# A nanobody against an IS110-like transposase domain, mutation by mutation

The surface covered by the binder is built from a β-strand edge and the helix beside it. It mixes charge with grease: arginines and glutamates sit close to exposed leucine, valine and phenylalanine side chains. It belongs to the transposase IS110-like N-terminal domain-containing protein from Verrucomicrobiota bacterium, and the binder is a nanobody, which meets its target mainly through three loops, CDR1, CDR2 and CDR3. Every structure and every outcome below was computed; none was measured.

Target sequence: MKQQHQDSEVTIGLDLGERRHRFCALDGRGEVVEEGSVLNDRASLARLTALYPRALAVMEAGTHSPWVSRYLEGLGWEVIVSNPRKVRAIYQHERKSDQRDALMLARIGRLDRALLYPVRHGSEQAARFVAH

Starting nanobody sequence: QVQLVESGGGLVQAGGSLRLSCAASERTFSIGVMGWFRQAPGKEREFVAAIYLDDGSTDYADSVKGRFTISRDNNKNTISLQMNSLKPEDTAVYYCAASSLYVRLRSERAVDHWGQGTQVTVSS

Here is the predicted structure of the unmutated complex.
Amino acid sequence: MKQQHQDSEVTIGLDLGERRHRFCALDGRGEVVEEGSVLNDRASLARLTALYPRALAVMEAGTHSPWVSRYLEGLGWEVIVSNPRKVRAIYQHERKSDQRDALMLARIGRLDRALLYPVRHGSEQAARFVAH
Amino acid sequence: QVQLVESGGGLVQAGGSLRLSCAASERTFSIGVMGWFRQAPGKEREFVAAIYLDDGSTDYADSVKGRFTISRDNNKNTISLQMNSLKPEDTAVYYCAASSLYVRLRSERAVDHWGQGTQVTVSS
Repeated sequence: MKQQHQDSEVTIGLDLGERRHRFCALDGRGEVVEEGSVLNDRASLARLTALYPRALAVMEAGTHSPWVSRYLEGLGWEVIVSNPRKVRAIYQHERKSDQRDALMLARIGRLDRALLYPVRHGSEQAARFVAH
Repeated sequence: QVQLVESGGGLVQAGGSLRLSCAASERTFSIGVMGWFRQAPGKEREFVAAIYLDDGSTDYADSVKGRFTISRDNNKNTISLQMNSLKPEDTAVYYCAASSLYVRLRSERAVDHWGQGTQVTVSS
């Protein structure tokens, strides 16, 4: 019997930006349940996590992904940081919008996270740093 | 701490108009979206309209689209709801709502702050 996991099995794609991040939340059936943006700060990200405790977040590696991914993980979310160059080949269009990008990241993360070519920010460094 | 203060409710005949206002005190950070919910007696509170304070975009419940217009005062975190062509079904307590997130404010889930409510009564 499955734990009450993943409240509603929500997957959230985050399109990270300098001033704010756009997001798209999908339920376990792949339907969009929420779209919007959050400011690029801790308080706003924390409020997003309060709406969807323990979600799976998907974002592309970039300037803010190291701190955003670690912060969200600390609040109980699972986070996948994708390789943007490899993922772009999956949904390349001539014209993109930030909201469409968040939707596509959430869809890919929900279906097959290996397609995101996940990367790890700082975790190797942090893990090895302890010893000496 | 944000306080939301509504005004403009009252009694109006069907077909008439009212304008509600809501002002937010800014003791805290920014507000991302403001809007209105309403609750008729015996019913659940339901979404009416929202305006996003970053770009001014709006969202409306289907039942009020074309009749209600939400707008903002750029300098004071004040929003207004112009309600035209009012029907008896619009009778409810109207609550101002705000969230620090820029989310679709379709359900109460994302609301951080509520006003005390203002009564709108539409007589037939």

Residues are numbered sequentially along each chain, not by an antibody scheme. On the target, the strands contribute Arg20, Phe23 and the run from Glu34 to Leu39, while the helices contribute Ala43, Ser44, Arg47, Leu48 and Leu51. The starting nanobody had no reliable modelled placement on this surface, so its contacts could not be described. Each step below changed the best design so far.

## Asp54Ile

This mutation, in CDR2, exchanged a small acidic side chain for a greasy, branched one. Per the model, binding moved downward relative to the best design so far, and Asp54 stayed. Neither version had a dependable pose, so contacts cannot explain the result. Isoleucine does give up a negative charge, which could matter on a surface containing arginines.

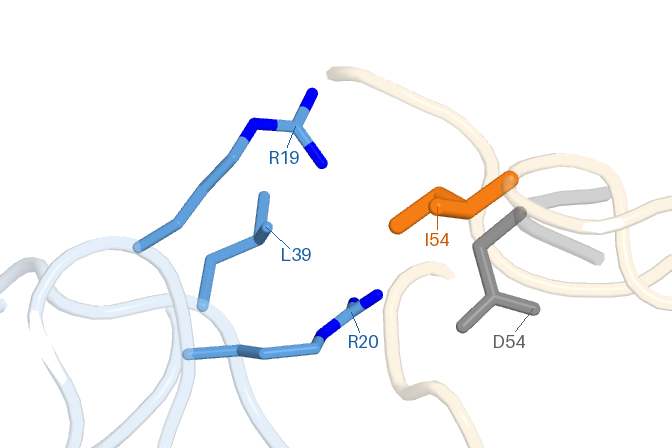
Close-up of Asp54Ile, with the old side chain in gray, the new one in orange and the target's Arg19, Arg20 and Leu39 in blue. Each close-up shows one of several predicted models, with close polar atoms joined by dashes; the text goes by what most predictions agree on, which may be fewer bonds.

## Ser100Gly, Arg109Trp and Asp112Trp

Three CDR3 mutations came together: one removed a small polar side chain, and two replaced charged residues with large aromatic ones. Predicted affinity for the target worsened, and none of the three was carried forward. With no trustworthy placement before or after, the contacts offer no reason, and the loss cannot be assigned to any one mutation.

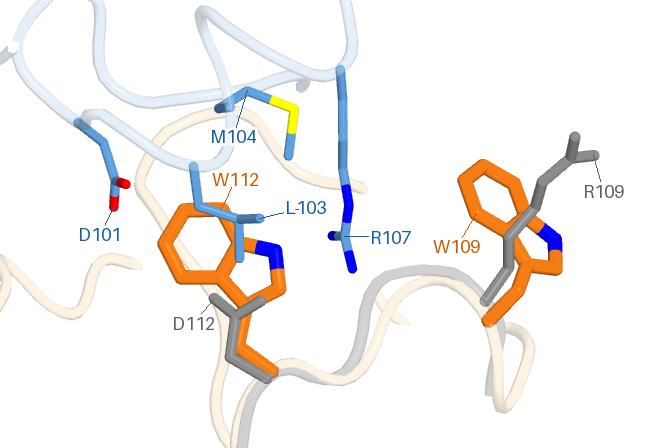
Close-up of Arg109Trp and Asp112Trp, with the old binder laid onto the new pose and the target's Asp101, Leu103, Met104 and Arg107 drawn.

## Ser100Leu, Tyr102Ala and Val103Ile

This step also changed three CDR3 residues, enlarging two side chains and trimming a tyrosine to alanine. The triple mutant was predicted to outperform the best design so far and replaced it. The model now gave a usable pose. Leu100 lay against the target's Arg47, Ile103 nestled against Phe23 and Glu34, and Ala102 formed a backbone-to-backbone hydrogen bond with Ser37. The added nonpolar surface at 100 and 103 probably suits this patch, but the three contributions cannot be separated.

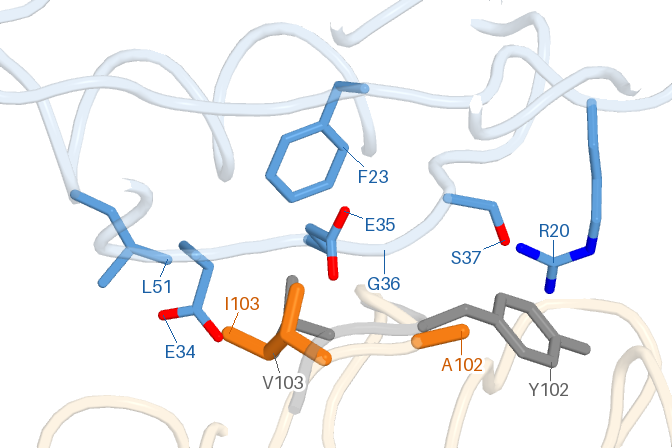
Close-up of Val103Ile and Tyr102Ala, with the target's Arg20, Phe23, Glu34, Glu35, Gly36, Ser37 and Leu51 drawn.

## Ser30Thr and Ile103Thr

One mutation fell in CDR1 and one in CDR3. Compared with the best design so far, the pair was predicted to reduce affinity for the target, so Ser30 and Ile103 stayed. Ser30 had only grazed the target's Leu39, whereas Ile103 was in firm contact with Phe23 and Glu34. The new residues could not be placed reliably. Threonine is more polar than isoleucine, a likely handicap beside Phe23, though the pairing leaves the blame shared.

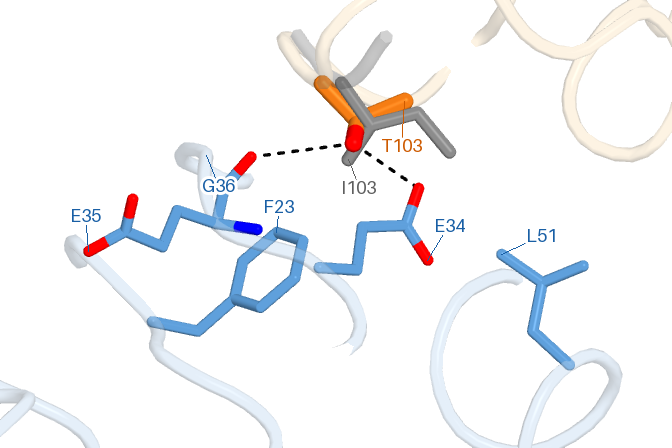
Close-up of Ile103Thr, with the target's Phe23, Glu34, Glu35, Gly36 and Leu51 drawn.

## Ile31Lys and Arg109Pro

Here CDR1 gained a positive charge and CDR3 lost one. The predicted outcome was a large loss of affinity, and both mutations were dropped. Ile31 had no lasting contact with the target. Arg109 did far more: its backbone hydrogen-bonded to Arg47, while its side chain hydrogen-bonded to the backbone of Leu51 and rested against that residue. Proline lacks arginine's long, charged side chain and could not replace the side-chain bond, a plausible but unisolated cause.

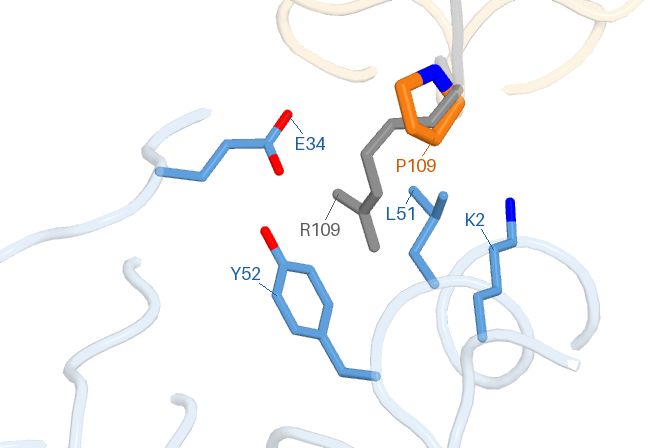
Close-up of Arg109Pro, with the target's Lys2, Glu34, Leu51 and Tyr52 drawn.

## Ser30Asn and Leu101Phe

This pair lengthened a polar CDR1 side chain and put an aromatic ring in place of a CDR3 leucine. Per the model, binding moved sharply downward relative to the best design so far, which remained unchanged. Ser30 had only a light touch on Leu39. Leu101 was well buried against the target's Val38, Arg47 and Leu48. The mutant gave no dependable contacts, but phenylalanine's bulkier ring may not fit the space leucine filled.

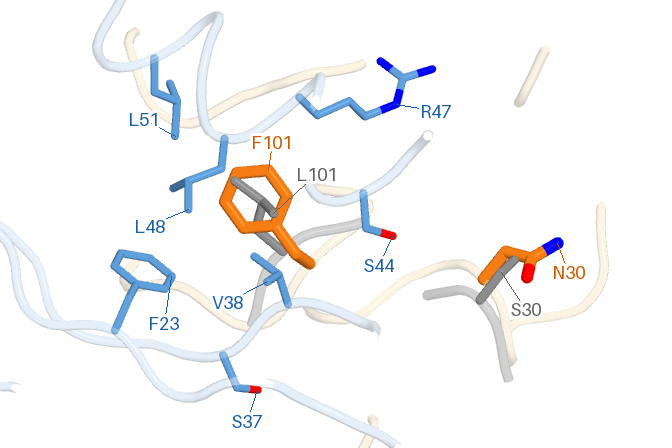
Close-up of Leu101Phe and Ser30Asn, with the target's Phe23, Ser37, Val38, Ser44, Arg47, Leu48 and Leu51 drawn.

## Ile103Val

This single CDR3 mutation removed one methylene group, restoring the residue found in the starting sequence. Predicted affinity for the target worsened, and Ile103 was kept. Isoleucine had been resting on Phe23 and Glu34, while valine's placement was uncertain. The smaller side chain offers less nonpolar surface, which probably weakens the fit. Unlike the earlier threonine test, this one isolates position 103.

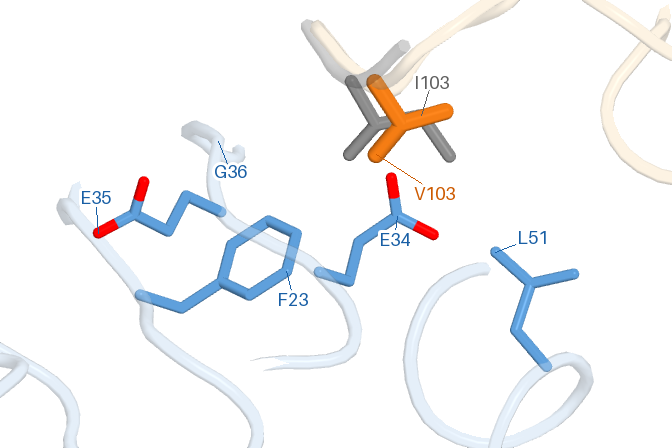
Close-up of Ile103Val, with the target's Phe23, Glu34, Glu35, Gly36 and Leu51 drawn.

## Phe29Asp and Ala110Gly

An aromatic CDR1 residue became acidic, and a CDR3 alanine became glycine. The double mutant was predicted to outperform the best design so far and took its place. The contacts do not explain why. Residue 29 brushed Leu39 both before and after. The backbone hydrogen bond from Ala110 to Arg47 gave way to slight contact between Gly110 and the target's Arg47 and Leu51, and a backbone hydrogen bond from the binder's Arg104 to Glu34 also disappeared. Neither mutation can claim the credit alone.

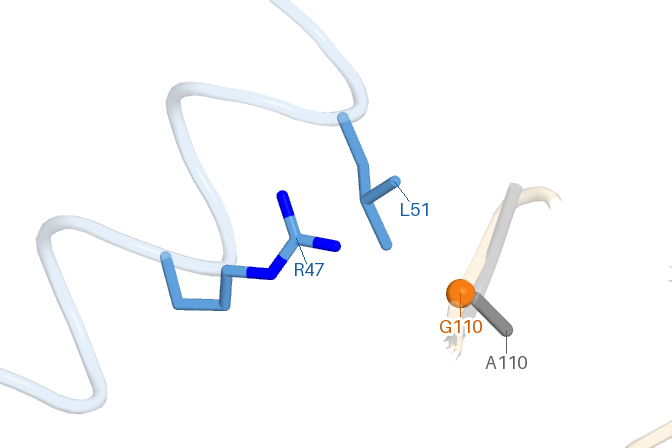
Close-up of Ala110Gly, with the target's Arg47 and Leu51 drawn.

## Leu100Trp

This CDR3 mutation swapped a medium-sized greasy side chain for the largest aromatic one. Compared with the best design so far, it was predicted to reduce affinity for the target by a large margin, so Leu100 stayed. Leucine had lain against Arg47; tryptophan lost that contact and only skimmed Arg20. The likeliest reason is size, with the bulky ring system unable to settle where leucine had.

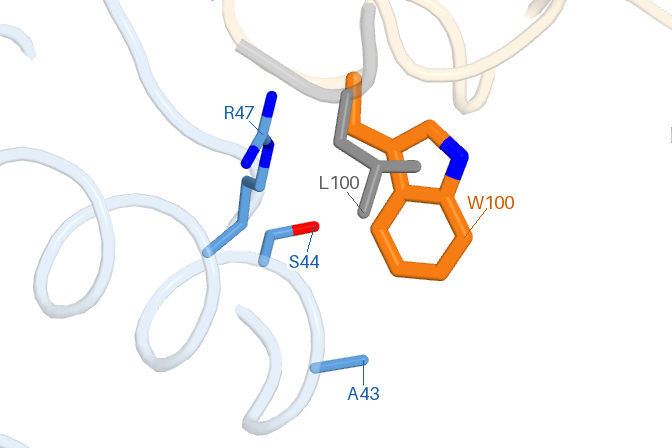
Close-up of Leu100Trp, with the target's Ala43, Ser44 and Arg47 drawn.

## Asp112Tyr

At the far end of CDR3, an acidic residue became a large aromatic one. The predicted outcome was a large loss of affinity, and the mutation was discarded. Asp112 had formed a salt bridge with the target's Arg47 and sat snugly against it. Tyrosine, whose position was not well defined, is normally uncharged and cannot replace that salt bridge, which probably accounts for much of the loss.

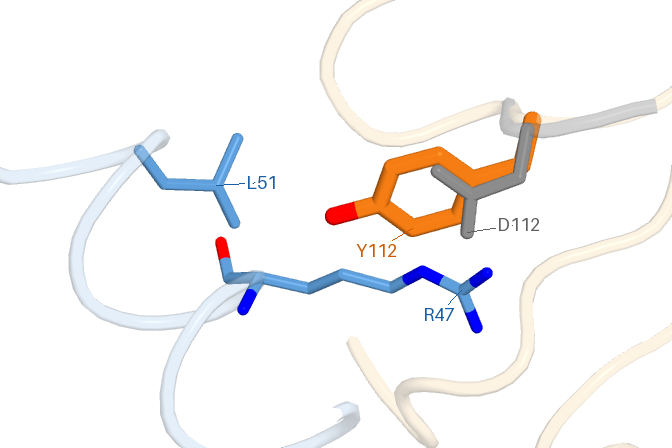
Close-up of Asp112Tyr, with the target's Arg47 and Leu51 drawn.

## Ile31Val and Asp112Gly

This pair shortened a CDR1 side chain slightly and removed the one at 112 altogether. Per the model, binding moved far downward relative to the best design so far, and both original residues were retained. Ile31 had no stable contact to lose, while Asp112 again stood to lose its salt bridge with Arg47. Glycine has no charge to offer in return, so position 112 is the likelier source, though the pair does not prove it.

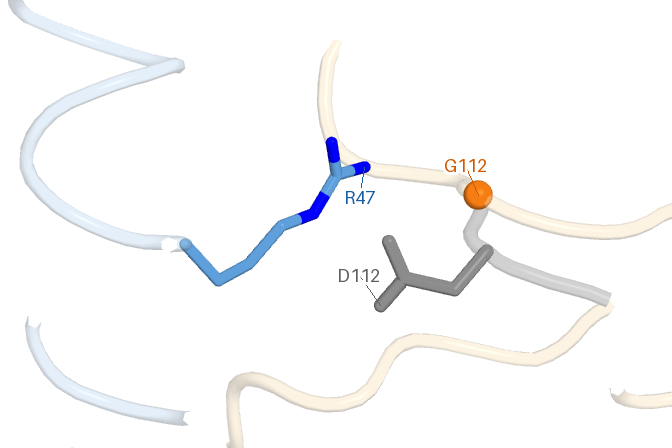
Close-up of Asp112Gly, with the target's Arg47 drawn.

## Val33Ser

A greasy CDR1 residue became a small polar one. Predicted affinity for the target improved, and Ser33 entered the best design so far. Neither side chain made lasting contact with the target, so any effect was indirect. Elsewhere, the binder's Tyr52 side chain gained a hydrogen bond to the backbone of Glu35, and the Arg104 backbone regained its bond to Glu34. Whether those shifts produced the gain is unclear.

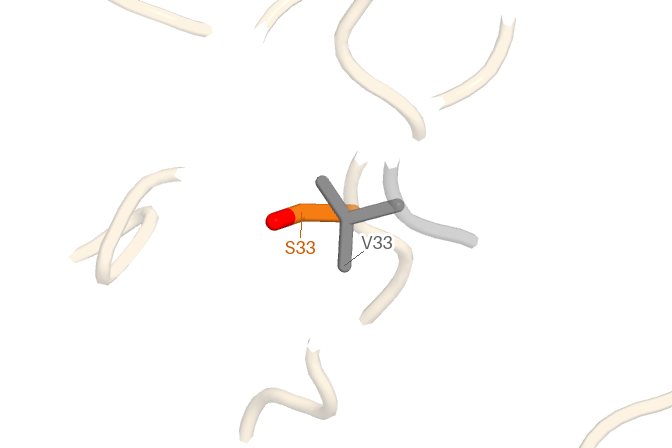
Close-up of Val33Ser, where no target residue is close enough to be drawn.

## Leu101Asp and Arg104Tyr

Two CDR3 mutations replaced a greasy residue with an acid and a positive one with an aromatic. The double mutant was predicted to underperform the best design so far by a wide margin and was rejected. The binder also adopted a different pose. Asp101 gained a salt bridge with Arg47 but lost leucine's contacts with Val38 and Leu48. Tyr104 met Gly36 and bonded backbone-to-backbone with Ser37, but Arg104's salt bridge with Glu35 was gone. The new charge pairing evidently did not compensate, perhaps because nonpolar contact was lost.

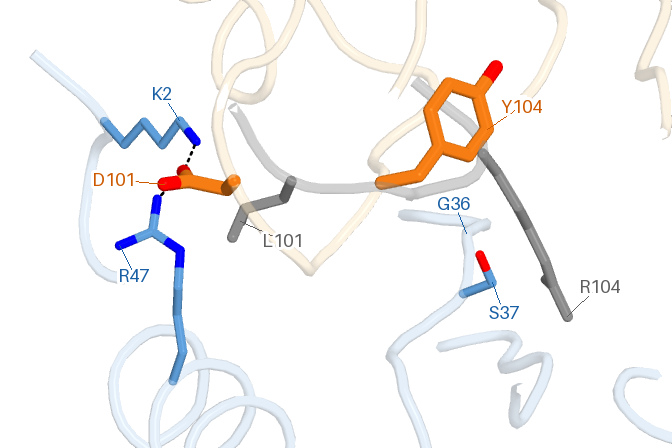
Close-up of Leu101Asp and Arg104Tyr, with the old binder laid onto the new pose and the target's Lys2, Gly36, Ser37 and Arg47 drawn.

## Asp54Trp and Ile103Asn

CDR2 received a large aromatic residue while CDR3 received a polar amide. Compared with the best design so far, the pair was predicted to reduce affinity for the target greatly, and neither mutation was kept. Asp54 had been hydrogen-bonded to Ser37, and Ile103 had been seated on Phe23 and Glu34. Neither replacement was placed with any certainty. Asparagine is a poor nonpolar partner for Phe23, but the two effects remain entangled.

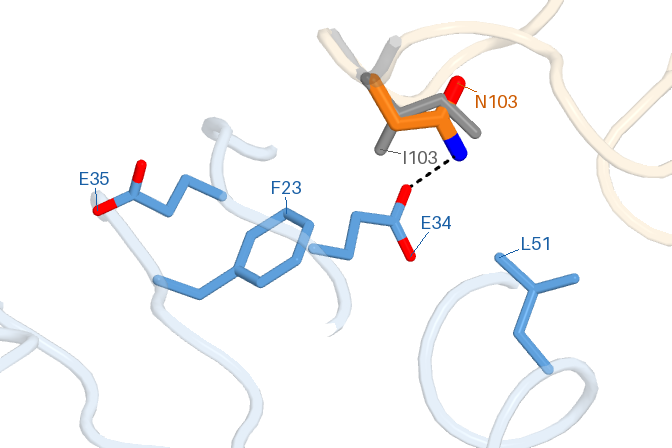
Close-up of Ile103Asn, with the target's Phe23, Glu34, Glu35 and Leu51 drawn.

## Asp29Lys and Gly32Leu

Both mutations were in CDR1: one reversed a charge, the other added a greasy side chain. The predicted outcome was a large loss of affinity, so Asp29 and Gly32 stayed. Asp29 had lightly touched Arg19 and Leu39; Lys29 held no stable contact. Leu32 did gain contact with Leu39, while Tyr52's bond to the Glu35 backbone vanished. Placing a positive lysine near Arg19 may be unfavorable, although Gly32Leu could also have contributed.

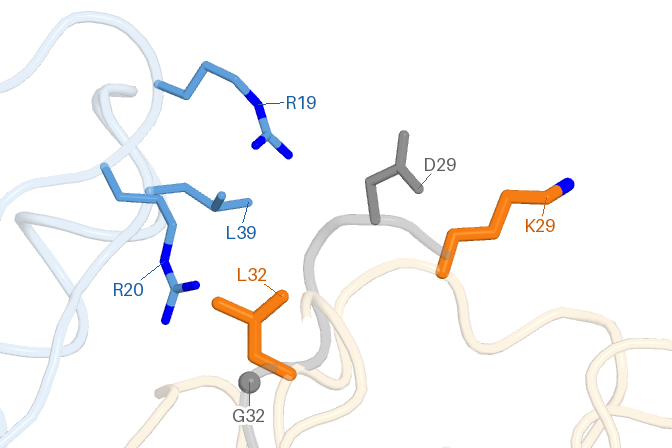
Close-up of Gly32Leu and Asp29Lys, with the target's Arg19, Arg20 and Leu39 drawn.

## Asp54Ala

This mutation cut the CDR2 aspartate back to a methyl group. Per the model, binding moved far downward relative to the best design so far, and Asp54 was retained. Its hydrogen bond to Ser37 was lost, leaving Ala54 with only marginal contact with Arg20. Alanine's side chain has neither the charge nor the polarity to stand in, which probably explains the drop.

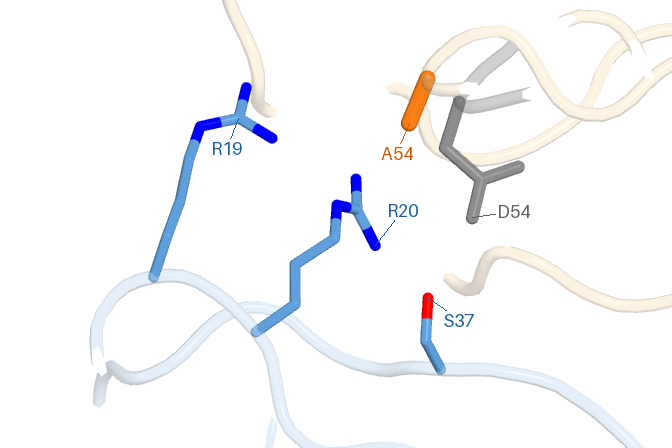
Close-up of Asp54Ala, with the target's Arg19, Arg20 and Ser37 drawn.

## Asp54Glu and Asp112Thr

One aspartate was lengthened with its charge intact; the other was replaced by a neutral residue. Predicted affinity for the target worsened greatly, and both aspartates remained. Glu54 formed a salt bridge with Arg20 but lost the hydrogen bond to Ser37, while Thr112 lost the salt bridge with Arg47. Arg109 gained contacts with the target's Glu34 and Tyr52, but Leu101 and Ala102 lost some of theirs. The missing charge at 112 is a probable contributor; the pair leaves glutamate's own effect unresolved.

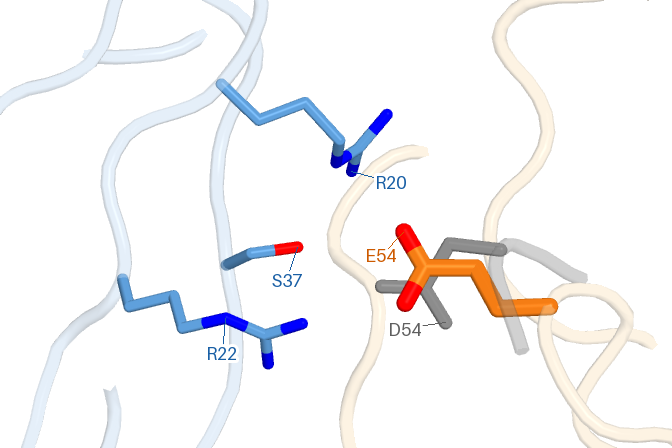
Close-up of Asp54Glu, with the target's Arg20, Arg22 and Ser37 drawn.

## Tyr52Asn

This CDR2 mutation replaced a large aromatic residue with a smaller polar one. The mutant was predicted to outperform the best design so far and was carried forward. That happened even though Tyr52's side-chain hydrogen bond to the Glu35 backbone was lost and Asn52 made no durable contact of its own. The contacts do not explain the gain; they suggest only that the tyrosine's bond was dispensable.

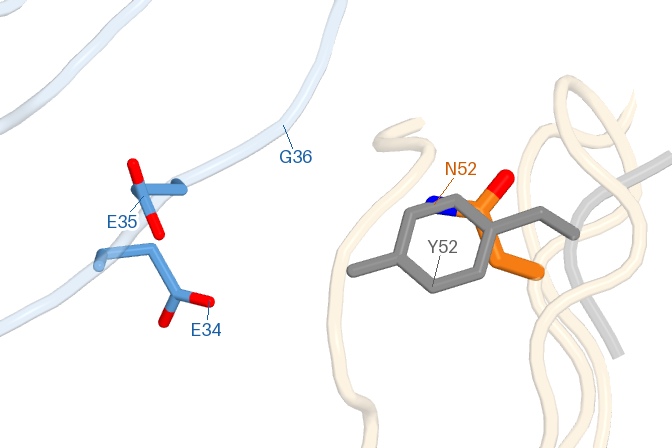
Close-up of Tyr52Asn, with the target's Glu34, Glu35 and Gly36 drawn.

## The final design

The overall best design carried Phe29Asp, Val33Ser, Tyr52Asn, Ser100Leu, Tyr102Ala, Val103Ile and Ala110Gly. It was predicted to be far better than the starting nanobody, with a confidently modelled interface.

Final nanobody sequence: QVQLVESGGGLVQAGGSLRLSCAASERTDSIGSMGWFRQAPGKEREFVAAINLDDGSTDYADSVKGRFTISRDNNKNTISLQMNSLKPEDTAVYYCAASLLAIRLRSERGVDHWGQGTQVTVSS

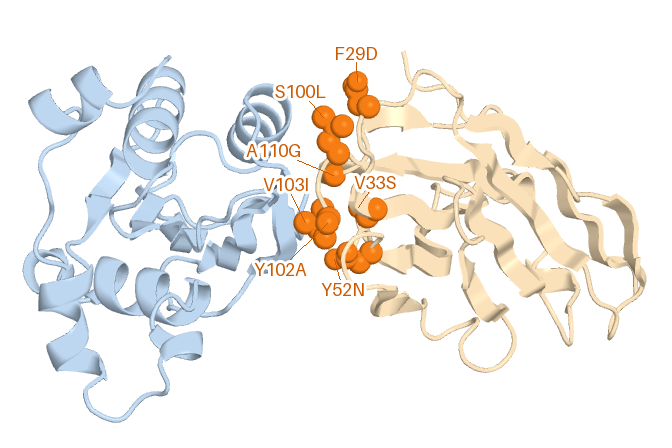
The whole final complex, with the target in pale blue, the binder in pale orange and the side chains that differ from the start as orange spheres.

## What this target wants from a binder

The predictions favor a CDR3 that combines compact greasy side chains with well-placed charges. Leucine at 100 lies against Arg47, and the single tryptophan test argues against bulk there. Leucine at 101 meets Val38, Arg47, Leu48 and Leu51; phenylalanine and aspartate both accompanied large losses, though each came with another mutation. Isoleucine at 103 covers Phe23 and Glu34. Even valine was predicted to be worse, and the polar replacements fared badly in pairs. Alanine at 102 contributes a backbone bond to Ser37, so a large side chain seems unnecessary.

Acids belong opposite the arginines. Asp112 forms a salt bridge with Arg47, and no neutral replacement was predicted to match it, with tyrosine the only one tested alone. In the final model, Asp54 reaches both Arg20 and Ser37. Isoleucine and alanine each lowered predicted binding there, while the paired glutamate test hints that charge alone may not suffice. Arg109 is best left alone, since it bonds to Arg47 through its backbone and to the Leu51 backbone through its side chain, although both of its replacements were tested in company.

Away from these anchors, the lessons are looser. Serine at 33 and asparagine at 52 were each favored alone without an evident contact to explain it. Aspartate at 29 and glycine at 110 were favored only as a pair. The predictions therefore advise protecting the CDR3 core and its acidic partners, avoiding oversized or polar substitutions in the greasy positions, and treating changes at the periphery as open questions.